Biochemist: A lysine stands on one strand of this site, with a histidine and an aspartate nearby. The target is an Activator of Hsp90 ATPase-like protein from Mucilaginibacter, possibly a single domain of it, and the binder is a nanobody.

Target: METFETTLTGSDGLVDGIVTPVSHASFNEIYKFTSLDDSLHLTIARDYTGKWIRVAGSEPYFSGWVAELAEHIAELKVK

Starting nanobody: DVQLVESGGGLVQPGGSLRLSCAYSGSTSGIFAVDWYRQAPGKERELVAGILSDLDTGADSTNYADSVKGRFTISRDSAKNTVYLQMNSLKPEDTAVYYCNARSSTVRSTRTYWGQGTQVTVSS

A model of the two together, with the target as the first chain:
Amino acid sequence: METFETTLTGSDGLVDGIVTPVSHASFNEIYKFTSLDDSLHLTIARDYTGKWIRVAGSEPYFSGWVAELAEHIAELKVK
Amino acid sequence: DVQLVESGGGLVQPGGSLRLSCAYSGSTSGIFAVDWYRQAPGKERELVAGILSDLDTGADSTNYADSVKGRFTISRDSAKNTVYLQMNSLKPEDTAVYYCNARSSTVRSTRTYWGQGTQVTVSS
Repeated sequence: METFETTLTGSDGLVDGIVTPVSHASFNEIYKFTSLDDSLHLTIARDYTGKWIRVAGSEPYFSGWVAELAEHIAELKVK
Repeated sequence: DVQLVESGGGLVQPGGSLRLSCAYSGSTSGIFAVDWYRQAPGKERELVAGILSDLDTGADSTNYADSVKGRFTISRDSAKNTVYLQMNSLKPEDTAVYYCNARSSTVRSTRTYWGQGTQVTVSS
């Protein structure tokens, strides 16, 4: 399991944070984004069809964050 | 904390059916995934079926081990805080202790809970 730094696009610009893999059953992948100031939390999981969904997070929430975080995870795995 | 109680196991003839229940209680609002595992004597615990729930839409996604596809169905009744495993066309090789496993996520943490298991025996 590997942690890494990335960003999410907030209303006032990019929000820096750390992505941590969450221990999971073999059926799915789970990742948690926590902003460096601890104000923004987002947990996403890959469902059984391969779609990323939100399973927990702080408010307010932007619907695009699931796809944005999933894209960052995919970029890390390619490299 | 979350507590899981499995029920519905028993002795059944080949070709028969059973329905297992996994009732969860306590701080259950964060549960997003419930899986059934089984472990036969002398074998490793294996994933049987899983259900994953989307926080935003409430939609469920289900998946099955190849050995049970078409025979077993996982479902969720959120009003009763219960996940079911309907097992049809049972075979002797389905004999095992069946465990439910729940994944819960809050804003700051993700936790996993296991039940104590329920025995399923398929025998003539």

Numbering runs sequentially along each chain, without an antibody scheme. What are we judging by?

Structural biologist: All structures and binding outcomes here are computed predictions, with nothing measured. Each nanobody mutant is compared with the reference, the best design so far. Initially, CDR2 runs along the target strand carrying I53, R54 and V55, while CDR3 reaches the target's lysine, K32.

Biochemist: What do L52->F, L55->K and D56->R do together in CDR2?

Structural biologist: The mutant ranks far lower and has no reliable placement. Originally, L52 rests against target D47, Y48 and I53, L55 makes a backbone hydrogen bond with target R54, and D56 forms a salt bridge with that arginine. Two new positive charges beside it could repel, but no mutation is isolated.

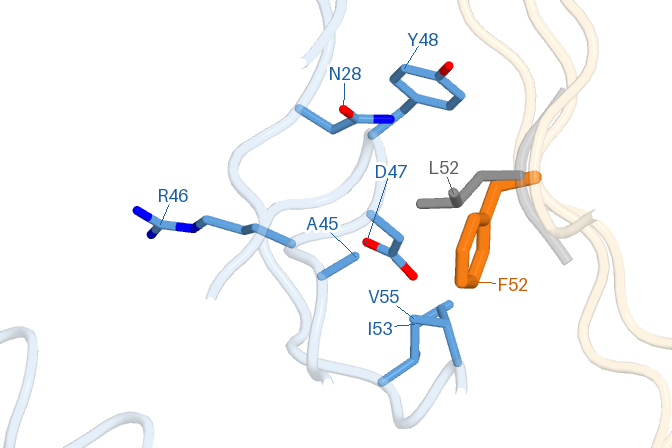
L52->F, with the mutant overlaid on the earlier pose near target D47, Y48 and I53; old side chains are gray, new ones orange and target residues blue. Dashes in these pictures mark polar contacts in a single prediction; the text follows the consensus of the predictions, so the two can differ.

Biochemist: And S105->D, in CDR3?

Structural biologist: It is predicted to strengthen binding and becomes the reference. Serine only grazes the target, whereas aspartate forms a salt bridge with target K32, hydrogen-bonds to T43 and touches A56. That pairing apparently outweighs the loss of binder R108's backbone bond to the lysine.

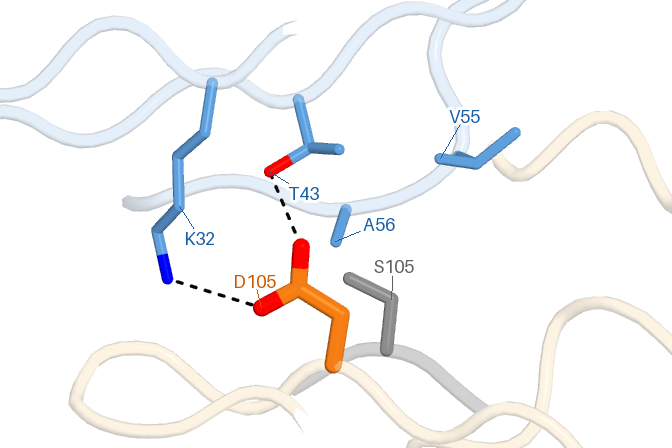
S105->D among target K32, T43, V55 and A56.

Biochemist: What about L52->P?

Structural biologist: It underperforms badly in silico. Leucine lies against target A45, D47 and I53; with proline, no trustworthy pose emerges. Proline offers less reach and constrains the backbone, so it may both vacate the patch and distort CDR2.

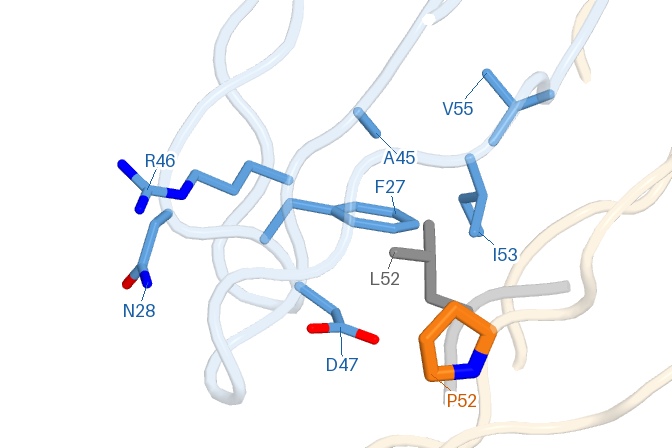
L52->P near target A45, D47 and I53.

Biochemist: Suppose we combine S53->Y, D105->Y and R108->I.

Structural biologist: That ranks far lower. Y105 contacts target K32, H41 and A56 but loses aspartate's salt bridge and hydrogen bond, and I108 gives up the salt bridge to target D38. Binder position 53 stays marginal. Removing two charge pairs is the likely cost, though their shares are unknown.

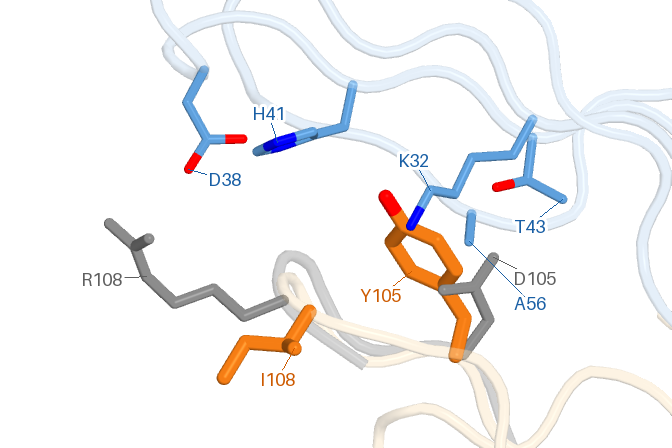
D105->Y and R108->I with target K32, D38, H41 and T43.

Biochemist: How does S53->T fare with R103->L?

Structural biologist: The pair outperforms the reference in silico, and both carry forward. T53 skims the target much as serine does. In CDR3, L103 keeps arginine's contact with target H24 but drops its hydrogen bond to the S23 backbone. Leucine may cover the histidine ring at less cost than a charged group, but the contacts don't explain the gain.

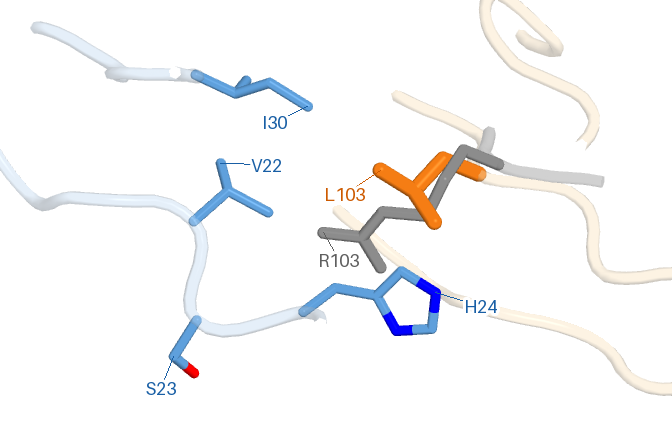
R103->L beside target V22, S23 and H24.

Biochemist: What happens with T110->E in CDR3?

Structural biologist: It ranks about level, so T110 stays. Glutamate retains the contact with target V22 and adds a salt bridge to K32. Binder D105 already pairs with that lysine, so a second acid may add little.

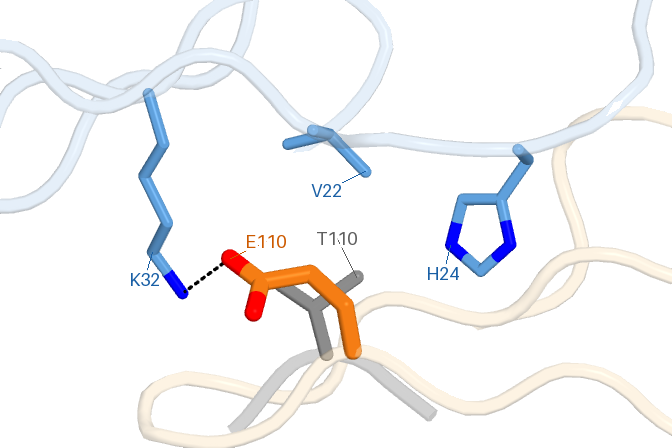
T110->E near target V22, H24 and K32.

Biochemist: And D35->H in CDR1, plus D54->F?

Structural biologist: Together they are expected to hurt. D35 hardly reaches the target, while H35 touches target F27 and hydrogen-bonds to Y48. F54 meets target I53, as aspartate does. However, binder L52 loses target N28, A45 and V55, suggesting that the new contacts come at the expense of CDR2's fit.

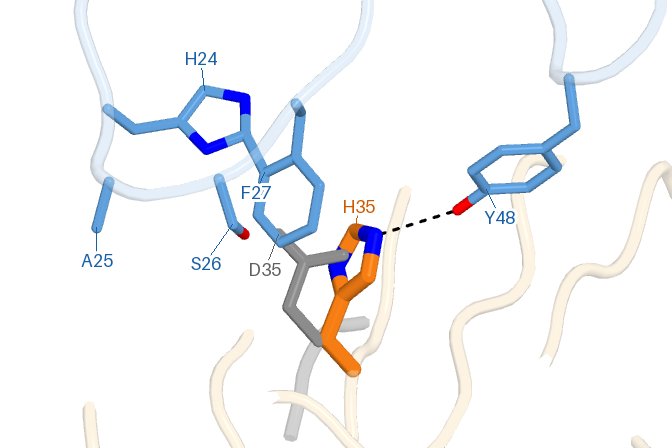
D35->H beside target S26, F27 and Y48.

Biochemist: What of F32->L in CDR1, with L55->Y?

Structural biologist: This mutant ranks lower. Binder F32 spans target I30 and V55, but leucine reaches only the valine. Y55 keeps the backbone bond to target R54 and loses A56, and the framework releases target F27. Thinner nonpolar contact is a plausible cause, from either mutation.

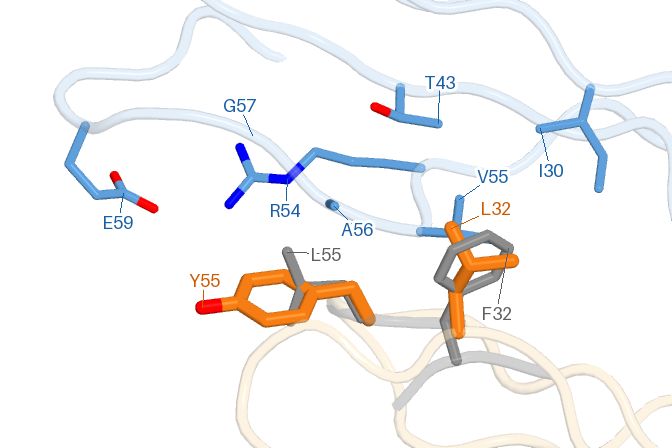
L55->Y and F32->L with target I30, R54, V55 and A56.

Biochemist: Does T112->S in CDR3 matter?

Structural biologist: Its ranking is essentially unchanged, and the reference stands. Threonine has no consistent target contact. Serine touches target H24, while binder L52 slips from target N28. The position seems peripheral.

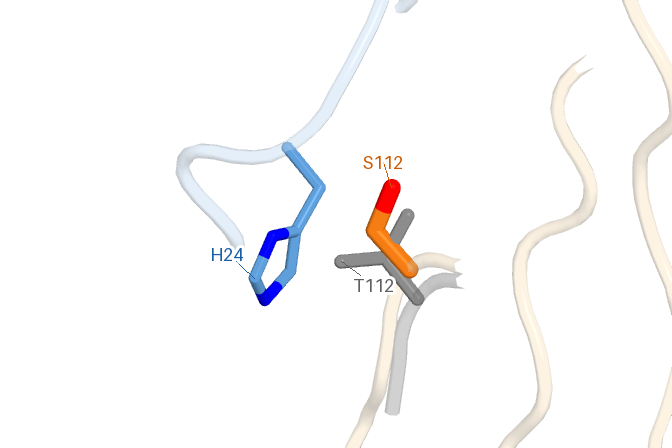
T112->S beside target H24.

Biochemist: How about L55->Y with D105->E?

Structural biologist: The combination is predicted to weaken binding. Y55 preserves leucine's contacts, and E105 still bonds to target K32 and T43. But binder V107 loses its backbone bond to the lysine, and L52 leaves target A45 and V55. The larger side chains may shift the loops. Both mutants containing Y55 fall behind, though neither tests it alone.

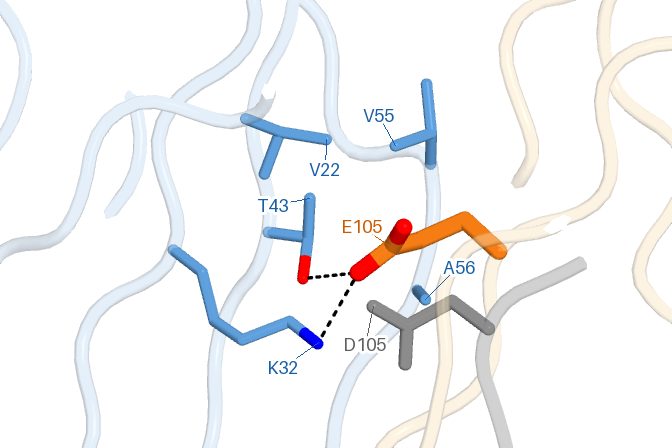
D105->E among target K32, T43, V55 and A56.

Biochemist: What do F32->H and L52->R give?

Structural biologist: A far lower rank. H32 keeps target V55 but loses I30. R52 hydrogen-bonds to target Y48, abandoning leucine's contacts with N28, A45, D47, I53 and V55. Polar side chains probably suit this largely nonpolar patch poorly.

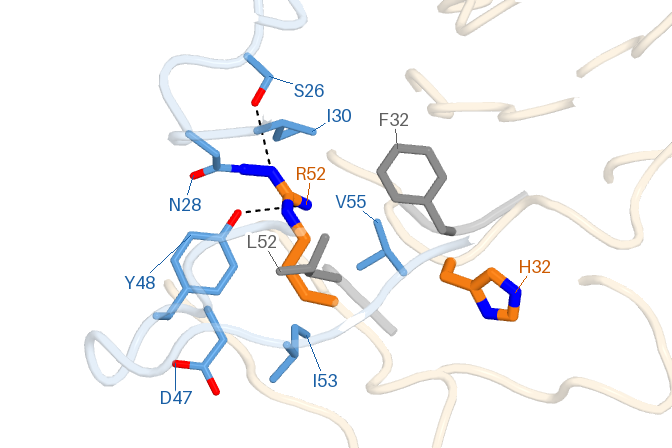
L52->R and F32->H with target I30, Y48, I53 and V55.

Biochemist: And D105->V alone?

Structural biologist: It is expected to hurt greatly. Valine touches target T43 and V55 but cannot reproduce the salt bridge to K32 or the hydrogen bond to T43. As a single change, it suggests that nonpolar contact cannot replace the carboxylate here.

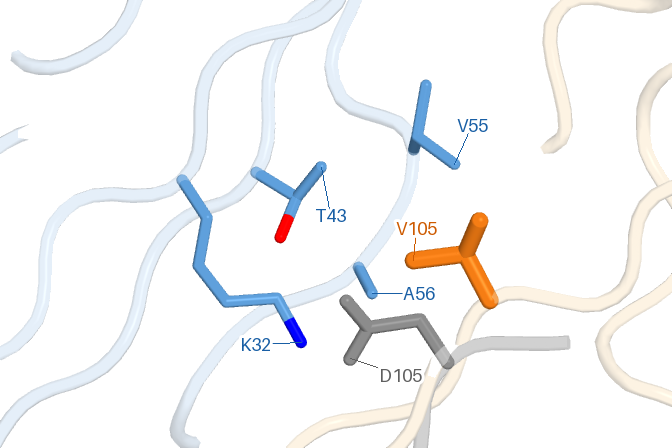
D105->V near target K32, T43 and V55.

Biochemist: What about D54->N and L55->V, with S109->Y in CDR3?

Structural biologist: This mutant ranks higher and becomes the reference, with all three kept. N54 still meets target I53. Binder V55 retains the backbone bond to target R54 while giving up A56, and Y109, like serine, only brushes target K32. Binder D56 and V107 gain contact with target R54 and G57, respectively. Valine favors extended backbones and may suit the strand pairing, but credit can't be assigned.

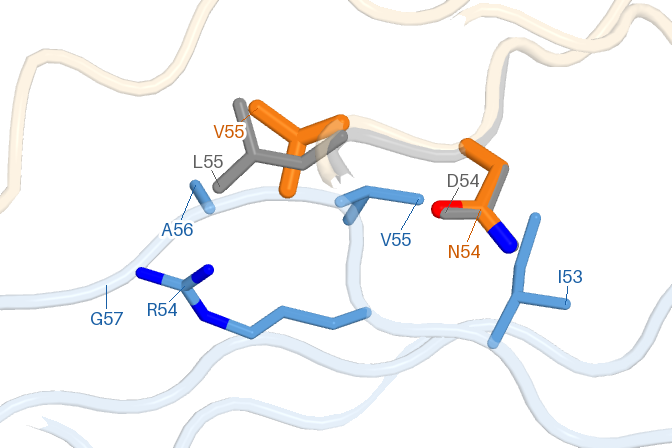
L55->V and D54->N along target I53, R54, V55 and A56.

Biochemist: Take D105->T with T110->D.

Structural biologist: That is predicted to weaken binding sharply. T105 hydrogen-bonds to target K32 but loses the salt bridge and the bond to T43. D110 keeps target V22 and picks up a salt bridge to the lysine, while binder V107 loses several contacts. Apparently an acid at 110 cannot stand in for one at 105.

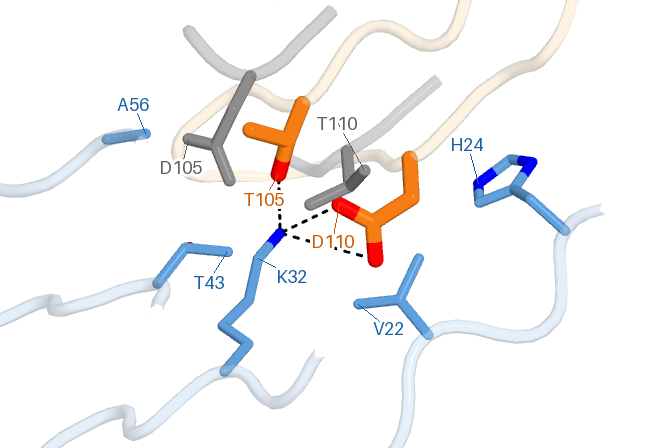
D105->T and T110->D with target V22, K32 and T43.

Biochemist: What does D56->I do?

Structural biologist: It underperforms by a wide margin in silico. Aspartate forms a salt bridge with target R54 and a hydrogen bond with Y61. Isoleucine touches both but makes neither bond, so those polar interactions appear to be what counts.

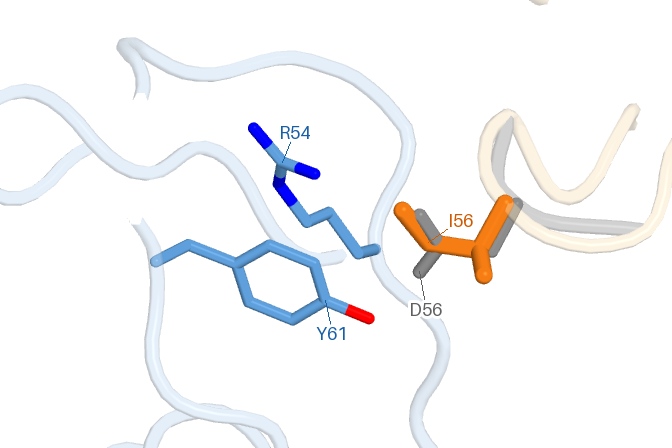
D56->I beside target R54 and Y61.

Biochemist: And F32->T?

Structural biologist: It ranks far lower. Threonine keeps target V55 but loses I30, as leucine and histidine do, and binder L47 lets go of target F27. The large nonpolar ring seems necessary to span the isoleucine and valine.

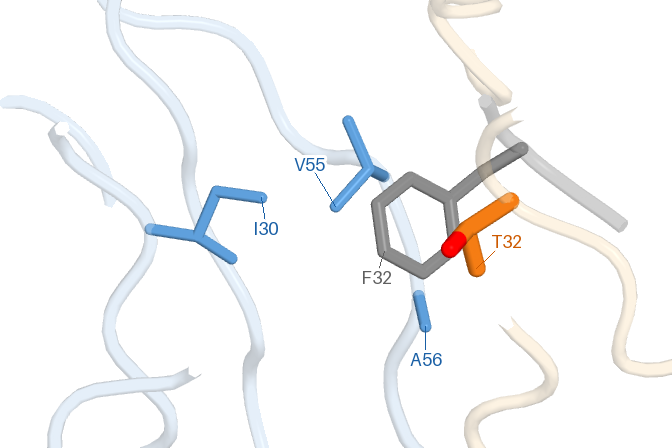
F32->T near target I30, V55 and A56.

Biochemist: Which design is best overall?

Structural biologist: The one carrying S53->T, D54->N, L55->V, R103->L, S105->D and S109->Y. It ranks far higher than the start, with moderate confidence in its predicted interface.

Final nanobody: DVQLVESGGGLVQPGGSLRLSCAYSGSTSGIFAVDWYRQAPGKERELVAGILTNVDTGADSTNYADSVKGRFTISRDSAKNTVYLQMNSLKPEDTAVYYCNALSDTVRYTRTYWGQGTQVTVSS

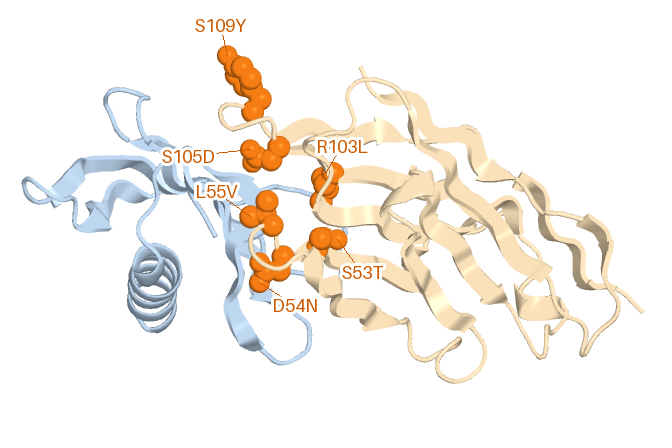
The final complex, with the target pale blue, the binder pale orange and side chains that differ from the start as orange spheres.

Biochemist: So what does this target want from a binder?

Structural biologist: The predictions favor two well-placed aspartates: binder D105 against target K32 and T43, and binder D56 against target R54 and Y61. They also favor nonpolar cover, with binder F32 across target I30 and V55, and binder L52 over target A45 and I53.

Backbone bonds from binder V55 to target R54, and from binder V107 to target K32, support that arrangement. Binder R108 pairs with target D38, L103 covers target H24, and the framework rests against target F27, though their separate contributions are untested.

The predictions argue against neutralizing either aspartate, shrinking binder F32 or putting proline at 52. Arginine at 52 and tyrosine at 55 also look unfavorable, but appear only in combinations. An extra salt bridge from position 110 brings no expected gain, and new contacts that displace the central ones are best avoided.